The target is a GST N-terminal domain-containing protein from the Patescibacteria group.

Target sequence: MVIYVKTGCPFCAKVLAVARELNVALEERNIADLGVADELIARGGKRQVPYVVDEKNNVEMYESGDIVEYLKKTYDEGDT

Starting nanobody, numbered sequentially along its chain: QVQLVESGGGLVQPGGSLRLSCAASGFTVSDYNMAWFRQAPGKEREGVSWLNGYGGFATYVDSVKDRFTISRHNANNTVYLQMNMLKPEDTAIYYCAARSSGLVRGPAEFYDYWGQGTQVTVSS

Predicted starting complex, target first:
Amino acid sequence: MVIYVKTGCPFCAKVLAVARELNVALEERNIADLGVADELIARGGKRQVPYVVDEKNNVEMYESGDIVEYLKKTYDEGDT
Amino acid sequence: QVQLVESGGGLVQPGGSLRLSCAASGFTVSDYNMAWFRQAPGKEREGVSWLNGYGGFATYVDSVKDRFTISRHNANNTVYLQMNMLKPEDTAIYYCAARSSGLVRGPAEFYDYWGQGTQVTVSS
């Protein structure tokens, strides 16, 4: 699962914290790096972070709140 | 109350065209992320095309790219799927779906609102 971020983004940090809690491995791509912002725009249509790509589940989305909801619904395998 | 109503399905020969409509009530289609899904007999429901509510940005699965066009008409509160160069493998029940969040593309279980579906059959 890939996440597009920028350094110091608190919304990105929120998503990363939830992914860590759920043991979801995220490959970070920082839009400050050469070509990464253009890649983000080509995939999602706008320069906005966080943006996630879950190729396994065919999911791409903006918005940290929605991403957190997605992670919890999809990767919360707790047996309660 | 939110309602989605699909129409425009039918029987068509290979290479033919159909235009599906999804009339929405209870919300504004330009405020929602709209999608078309399809389900062939014995298969899982699969995404076909997505239209971002915010910028009107459209995406497609590779199998329908360049053949299908998603659009919306805000005055009618309706989303369309223009299907050209239809193939037998496009045979399915087609569903309109909606979500009000930042979902650009996703599986069926992440959509909040659904229509009842319209049958498209492509057969010689």
């Amino acid at each position: 699962m890939v996440i597009y971020v920028k350094t110091g983004c608190p919304f990105c940090a929120k998503v990363l914290a939830v992914a860590r809690e759920l043991n979801v491995a995220l490959e970070e791509r920082n839009i400050a790096d050469l070509g990464v912002a253009d890649e983000l725009i080509a995939r999602g249509g706008k320069r906005q972070v966080p943006y996630v790509v879950d190729e396994k589940n065919n999911v791409e989305m903006y918005e940290s709140g929605d991403i957190v909801e997605y992670l919890k619904k999809t990767y919360d395998e707790g047996d309660t | 109350q939110v309602q989605l109503v699909e129409s425009g399905g039918g029987l068509v020969q290979p290479g033919g065209s159909l235009r599906l409509s999804c009339a929405a009530s209870g919300f504004t289609v330009s405020d929602y992320n709209m999608a078309w899904f399809r389900q062939a007999p014995g298969k899982e429901r699969e995404g076909v095309s997505w239209l971002n509510g915010y910028g009107g940005f459209a995406t497609y699965v590779d199998s329908v790219k360049d053949r299908f066009t998603i659009s919306r008409h805000n005055a009618n509160n309706t989303v369309y799927l223009q299907m050209n160069m239809l193939k037998p493998e496009d045979t399915a029940i087609y569903y309109c779906a909606a979500r009000s969040s930042g979902l650009v593309r996703g599986p069926a279980e992440f959509y909040d609102y659904w229509g009842q579906g319209t049958q498209v059959t492509v057969s010689s």

All structures and binding effects here are computed, not measured.

## Mutant 1: G102T

Should G102T be adopted in CDR3, the target is predicted to be held more weakly. Neither the starting design nor the mutant settles into a reliable pose, so contacts cannot explain the loss. The starting design remains the incumbent.

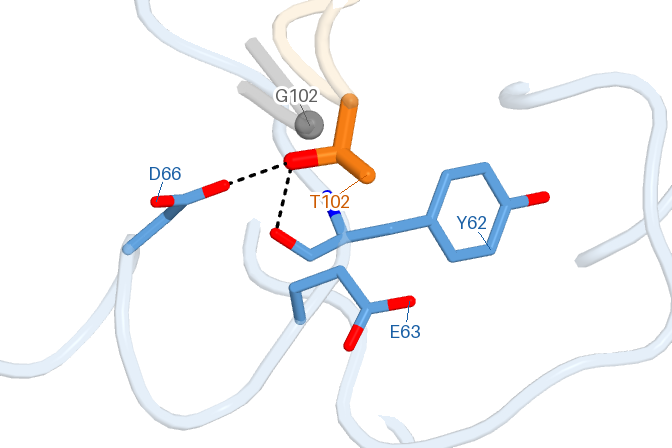
G102T near target Y62, E63 and D66, with the old side chain gray, the new one orange and target residues blue. In every panel, a dashed line is a polar contact in that particular model; a bond that most other predictions lack is treated as absent in the text.

## Mutant 2: R99T

The R99T mutant's predicted grip is tighter than before, and it becomes the incumbent. T99, in CDR3, makes no lasting contact with the target, so the benefit is probably indirect: removing a long, charged side chain may let the loop settle.

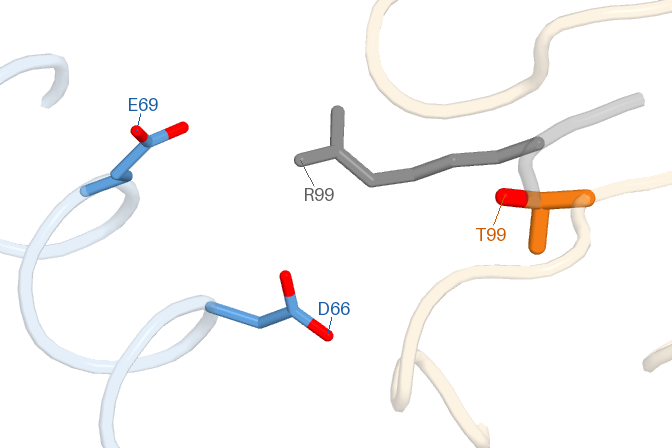
R99T with target D66 and E69.

## Mutant 3: V104L

With V104L, predicted affinity decreases. In the incumbent, CDR3 residue V104 rests against target Y51, E60 and Y62 and forms a backbone-to-backbone hydrogen bond with E60, on a target strand. The mutant has no dependable pose. Leucine is also hydrophobic but reaches farther, which suggests that space is limited. Valine stays.

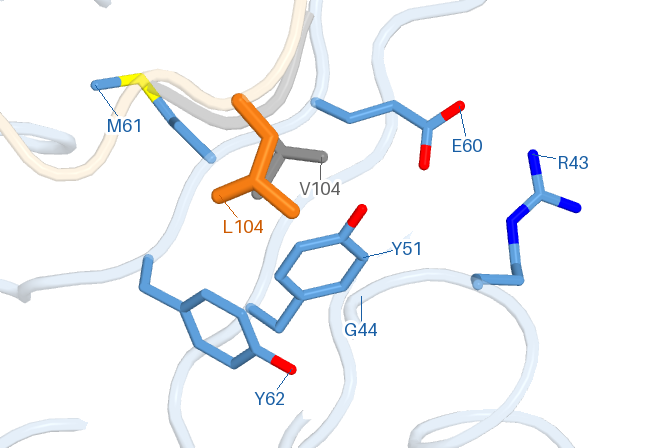
V104L among target Y51, E60, M61 and Y62.

## Mutant 4: Y54Q

Put simply, Y54Q is expected to leave the binder sticking about as well as before. Y54, in CDR2, lies against the target loop at G45 and K46. Glutamine gives up G45 but still touches K46 and hydrogen-bonds to it, while binder R105 gains packing against target E60. The changes appear to balance, and the incumbent is retained.

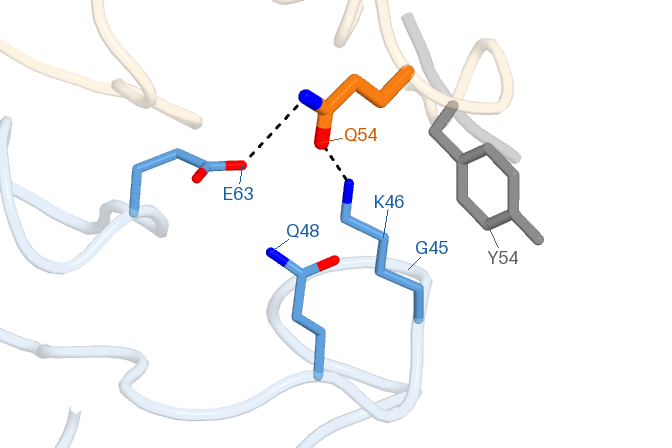
Y54Q beside target G45 and K46.

## Mutant 5: L103A and R105N

The mutant carrying L103A and R105N performs far worse than the incumbent in the prediction and is discarded. These CDR3 residues line the target strand: L103 touches M61, while R105 touches N58 and pairs its backbone with E60. With both shortened, no reliable pose emerges. Lost side-chain contact is a plausible cause, but the blame cannot be divided.

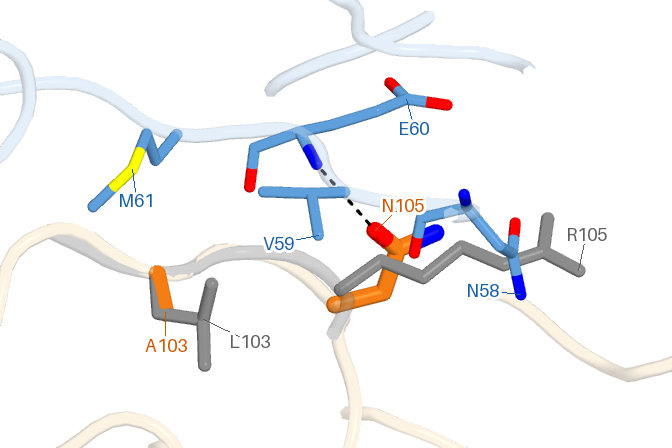
L103A and R105N along target N58, V59, E60 and M61.

## Mutant 6: F57R and E109W

Should F57R and E109W be adopted, the target is expected to be held more tightly. In CDR2, F57 simply leans on target A42. Arginine instead forms a salt bridge with target E60, and it packs against target R43 and hydrogen-bonds to its backbone despite their like charges.

In CDR3, E109 only grazes target K73, whereas tryptophan lays its broad ring against Y70 and K73 on a target helix. Binder R105 also gains a salt bridge to target E55 and contact with V59, while coming near the positive R43. Either mutation could supply the gain, and both pass into the new incumbent.

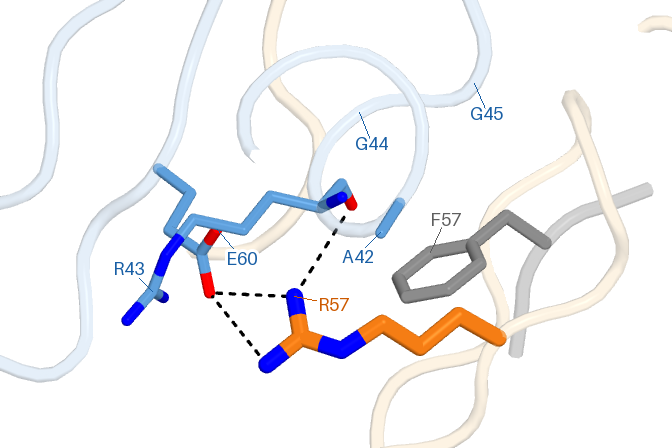
F57R with target A42, R43 and E60.

## Mutant 7: R57Y and G106F

With R57Y and G106F, the modelled grip is far looser than before. Tyrosine cannot reproduce R57's salt bridge to target E60, and phenylalanine adds bulk in CDR3 where glycine just brushes target N58 and V59. The mutant lacks a trustworthy pose, so both explanations are tentative. Neither mutation is kept.

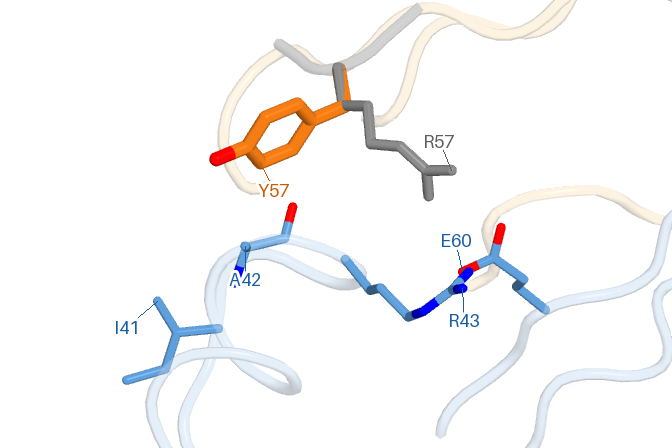
R57Y, laid onto the earlier design's pose, near target A42, R43 and E60.

## Mutant 8: V104K

With V104K, predicted affinity falls sharply, and the mutant is set aside. Lysine preserves valine's contacts and even reaches target G44. In CDR2, however, binder N52 loses its hydrogen bond to the G44 backbone, and Y54 no longer packs against target K46. As with leucine, a longer side chain seems to fit poorly, here perhaps displacing the neighbouring loop.

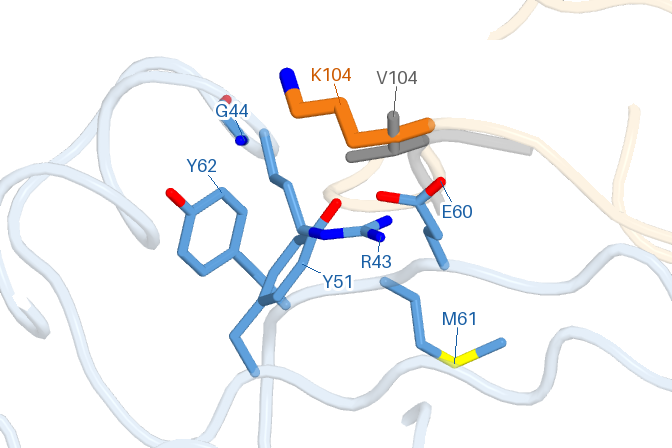
V104K among target G44, Y51, E60 and Y62.

## Mutant 9: N52Y and R105L

Put simply, N52Y with R105L is predicted to make the binder stick less tightly. Y52 trades asparagine's hydrogen bond to the target G44 backbone for one to K46, and it touches K46 and Y62. L105 keeps the strand packing and backbone pairing but loses the salt bridges to target E55 and E60 and the hydrogen bond to N58.

Binder R57 also loses its bridge to target E60, though it gains a hydrogen bond to the A42 backbone. The lost polar contacts may outweigh the new ones. The incumbent stands.

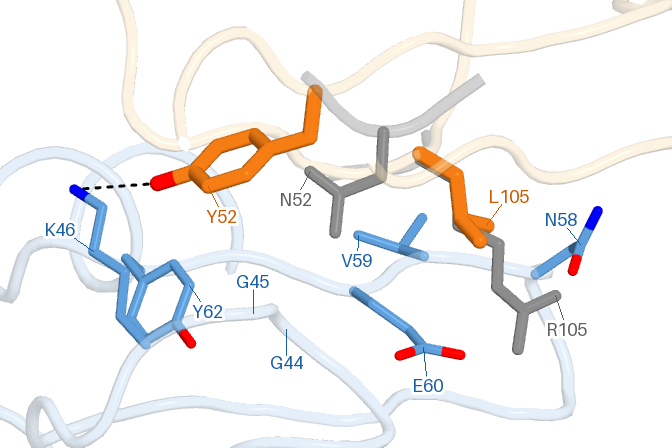
N52Y and R105L with target G44, K46, N58, E60 and Y62.

## Mutant 10: Y54L and F110I

The mutant combining Y54L and F110I is computed to perform far worse than the incumbent and is dropped. Leucine still touches target G45 and K46 but cannot make the hydrogen bond that Y54 now forms with K46. In CDR3, F110 spans target M61, D66 and Y70, while isoleucine makes no lasting contact. Since position 54 earlier tolerates glutamine, the missing phenylalanine is the likelier cause, though it is not tested alone.

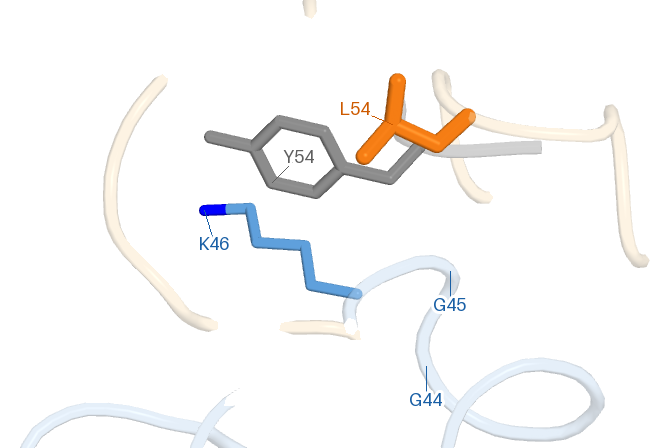
Y54L beside target G44, G45 and K46.

## Mutant 11: G102H and V104E

Should G102H and V104E be adopted, the predicted hold on the target becomes far weaker, so both are left behind. The incumbent's G102 uses its backbone to hydrogen-bond with target D66 and the backbone of Y62. The mutant has no credible pose. Histidine may crowd this close approach, while glutamate would bring extra length and negative charge next to target E60.

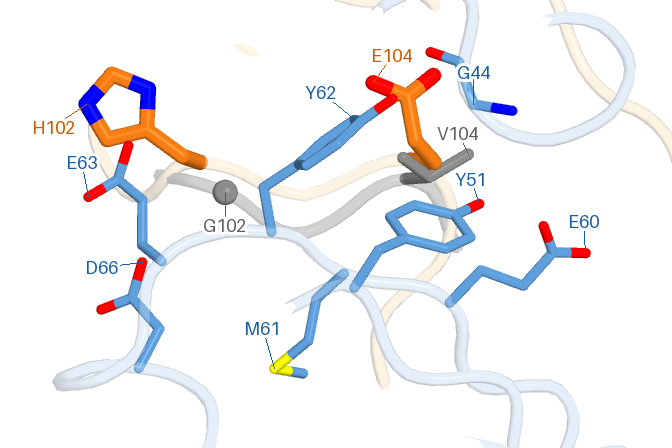
G102H and V104E with target Y51, E60, Y62 and D66.

## Mutant 12: G102D

The G102D mutant's computed grip is looser than before. Aspartate keeps the backbone pairing with target Y62, packs against Y62 and E63, and gains a salt bridge to K46. Yet it loses the hydrogen bond to D66 and sits near the like charge of E63. Taken with the threonine result, this suggests that the position is best without a side chain. Glycine stays.

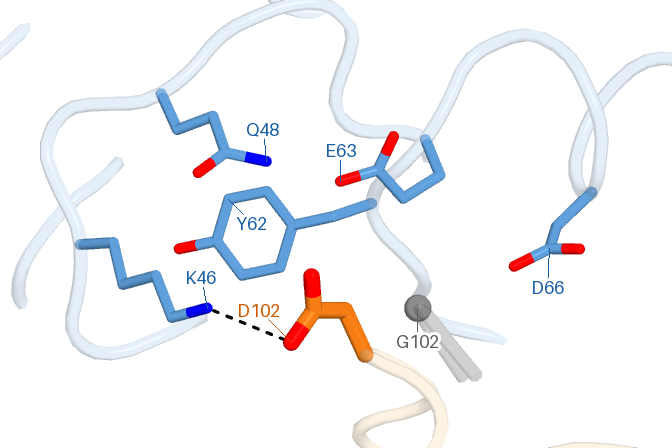
G102D among target K46, Y62, E63 and D66.

## Mutant 13: G55N and R105K

With G55N and R105K, affinity will probably increase. G55, in CDR2, has no persistent contact, whereas asparagine hydrogen-bonds to the backbone of target A42 and rests on G45. K105 retains arginine's strand contacts, including the salt bridge to target E60. It gives up the bridge to E55 but also escapes the like charge of R43. Either change may help, and both enter the incumbent.

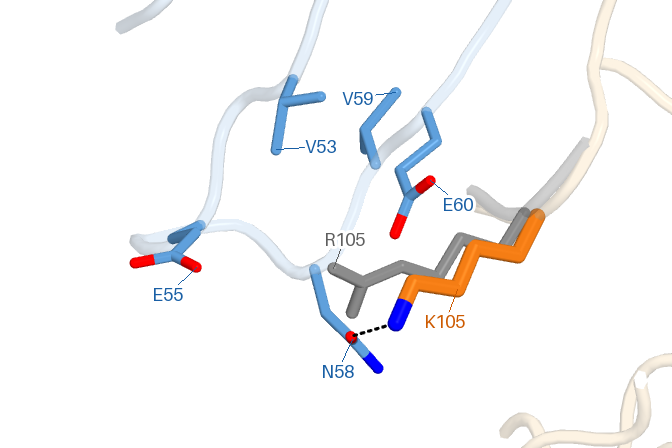
R105K with target E55, N58, V59 and E60.

## Mutant 14: L103K

Put simply, L103K makes the binder stick more tightly in the model, and it is carried forward. Lysine preserves leucine's packing against target M61 and extends to D66. Its positive charge probably suits this acidic neighbourhood, although no salt bridge appears. Binder G102 and F110 lose their contacts with target D66, while F110 picks up V59 and binder N55 gains a hydrogen bond to the I41 backbone.

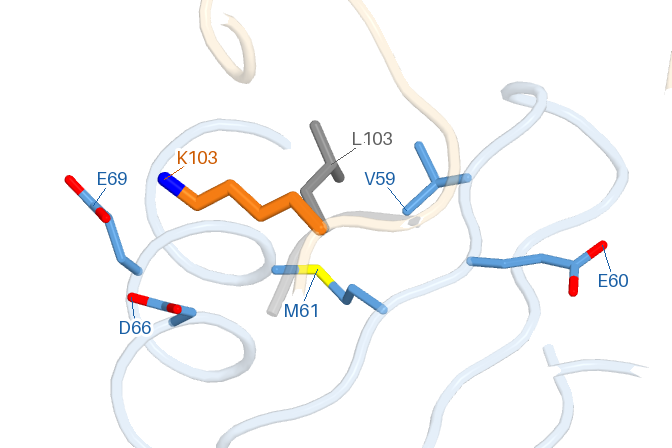
L103K beside target M61, D66 and E69.

## Mutant 15: Y54W and F110R

The mutant bearing Y54W and F110R is predicted to perform far worse than the incumbent and is not kept. Tryptophan holds on to target K46 and Y62 but loses G45. R110 still touches target M61 and forms a salt bridge with D66, yet abandons V59 and Y70, and binder K103 loses M61 and D66. The new charge pair may be poor compensation for aromatic packing, though Y54W could share the blame.

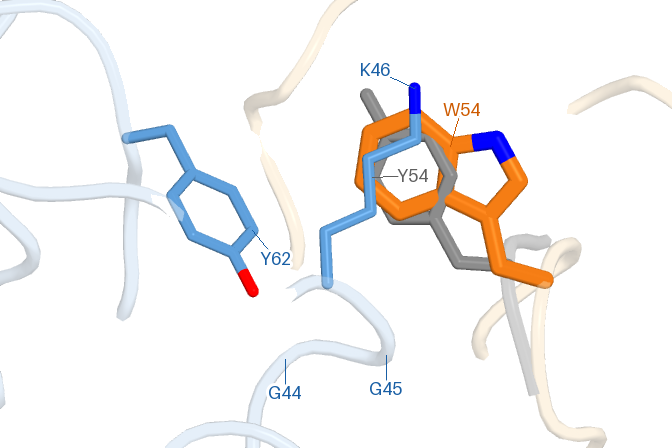
Y54W with target G45, K46 and Y62.

## Mutant 16: N52D

Should N52D be adopted, the target is expected to be held far more weakly. N52 hydrogen-bonds to the backbone of target R43 and G44, which aspartate only skims. Binder Y54 also loses target Y62, and N55 loses its bond to I41. Asparagine's amide can donate hydrogen bonds to the carbonyls exposed at a helix end, whereas aspartate's carboxylate cannot, which probably explains the loss. Asparagine stays.

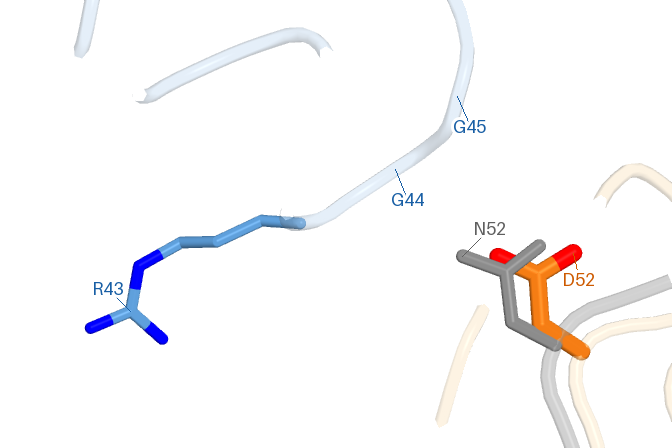
N52D beside target R43, G44 and G45.

## The final design and the target's preferences

The best design is mutant 14, which carries G55N, F57R, R99T, L103K, R105K and E109W. It has a confidently modelled interface and is predicted to bind far better than the starting design.

Final sequence: QVQLVESGGGLVQPGGSLRLSCAASGFTVSDYNMAWFRQAPGKEREGVSWLNGYNGRATYVDSVKDRFTISRHNANNTVYLQMNMLKPEDTAIYYCAATSSGKVKGPAWFYDYWGQGTQVTVSS

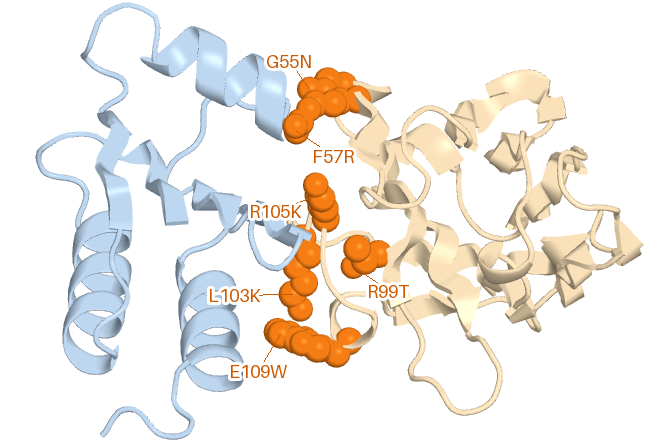
The final complex, with the target pale blue, the binder pale orange and side chains that differ from the start as orange spheres.

The predictions favor a CDR3 that pairs its backbone with the target strand at E60 and Y62, with glycine at binder position 102 and compact valine at 104. Around the acidic target residues E60 and D66, they favor the binder's positive R57, K103 and K105. Aromatic W109 and F110 cover the target surface from V59 and M61 to Y70 and K73.

In CDR2, they favor neutral hydrogen-bond donors, N52 and N55, facing the target backbone from I41 to G44, with tyrosine or glutamine at 54 beside target K46. Of the retained mutations, only R99T and L103K are tested alone, so support for the others is shared within pairs.

The predictions disfavor a side chain at 102, longer residues at 104, negative charge at 52 and, less certainly, loss of the ring at 110. A new salt bridge is not enough reason to keep a mutation that costs existing hydrogen bonds or packing.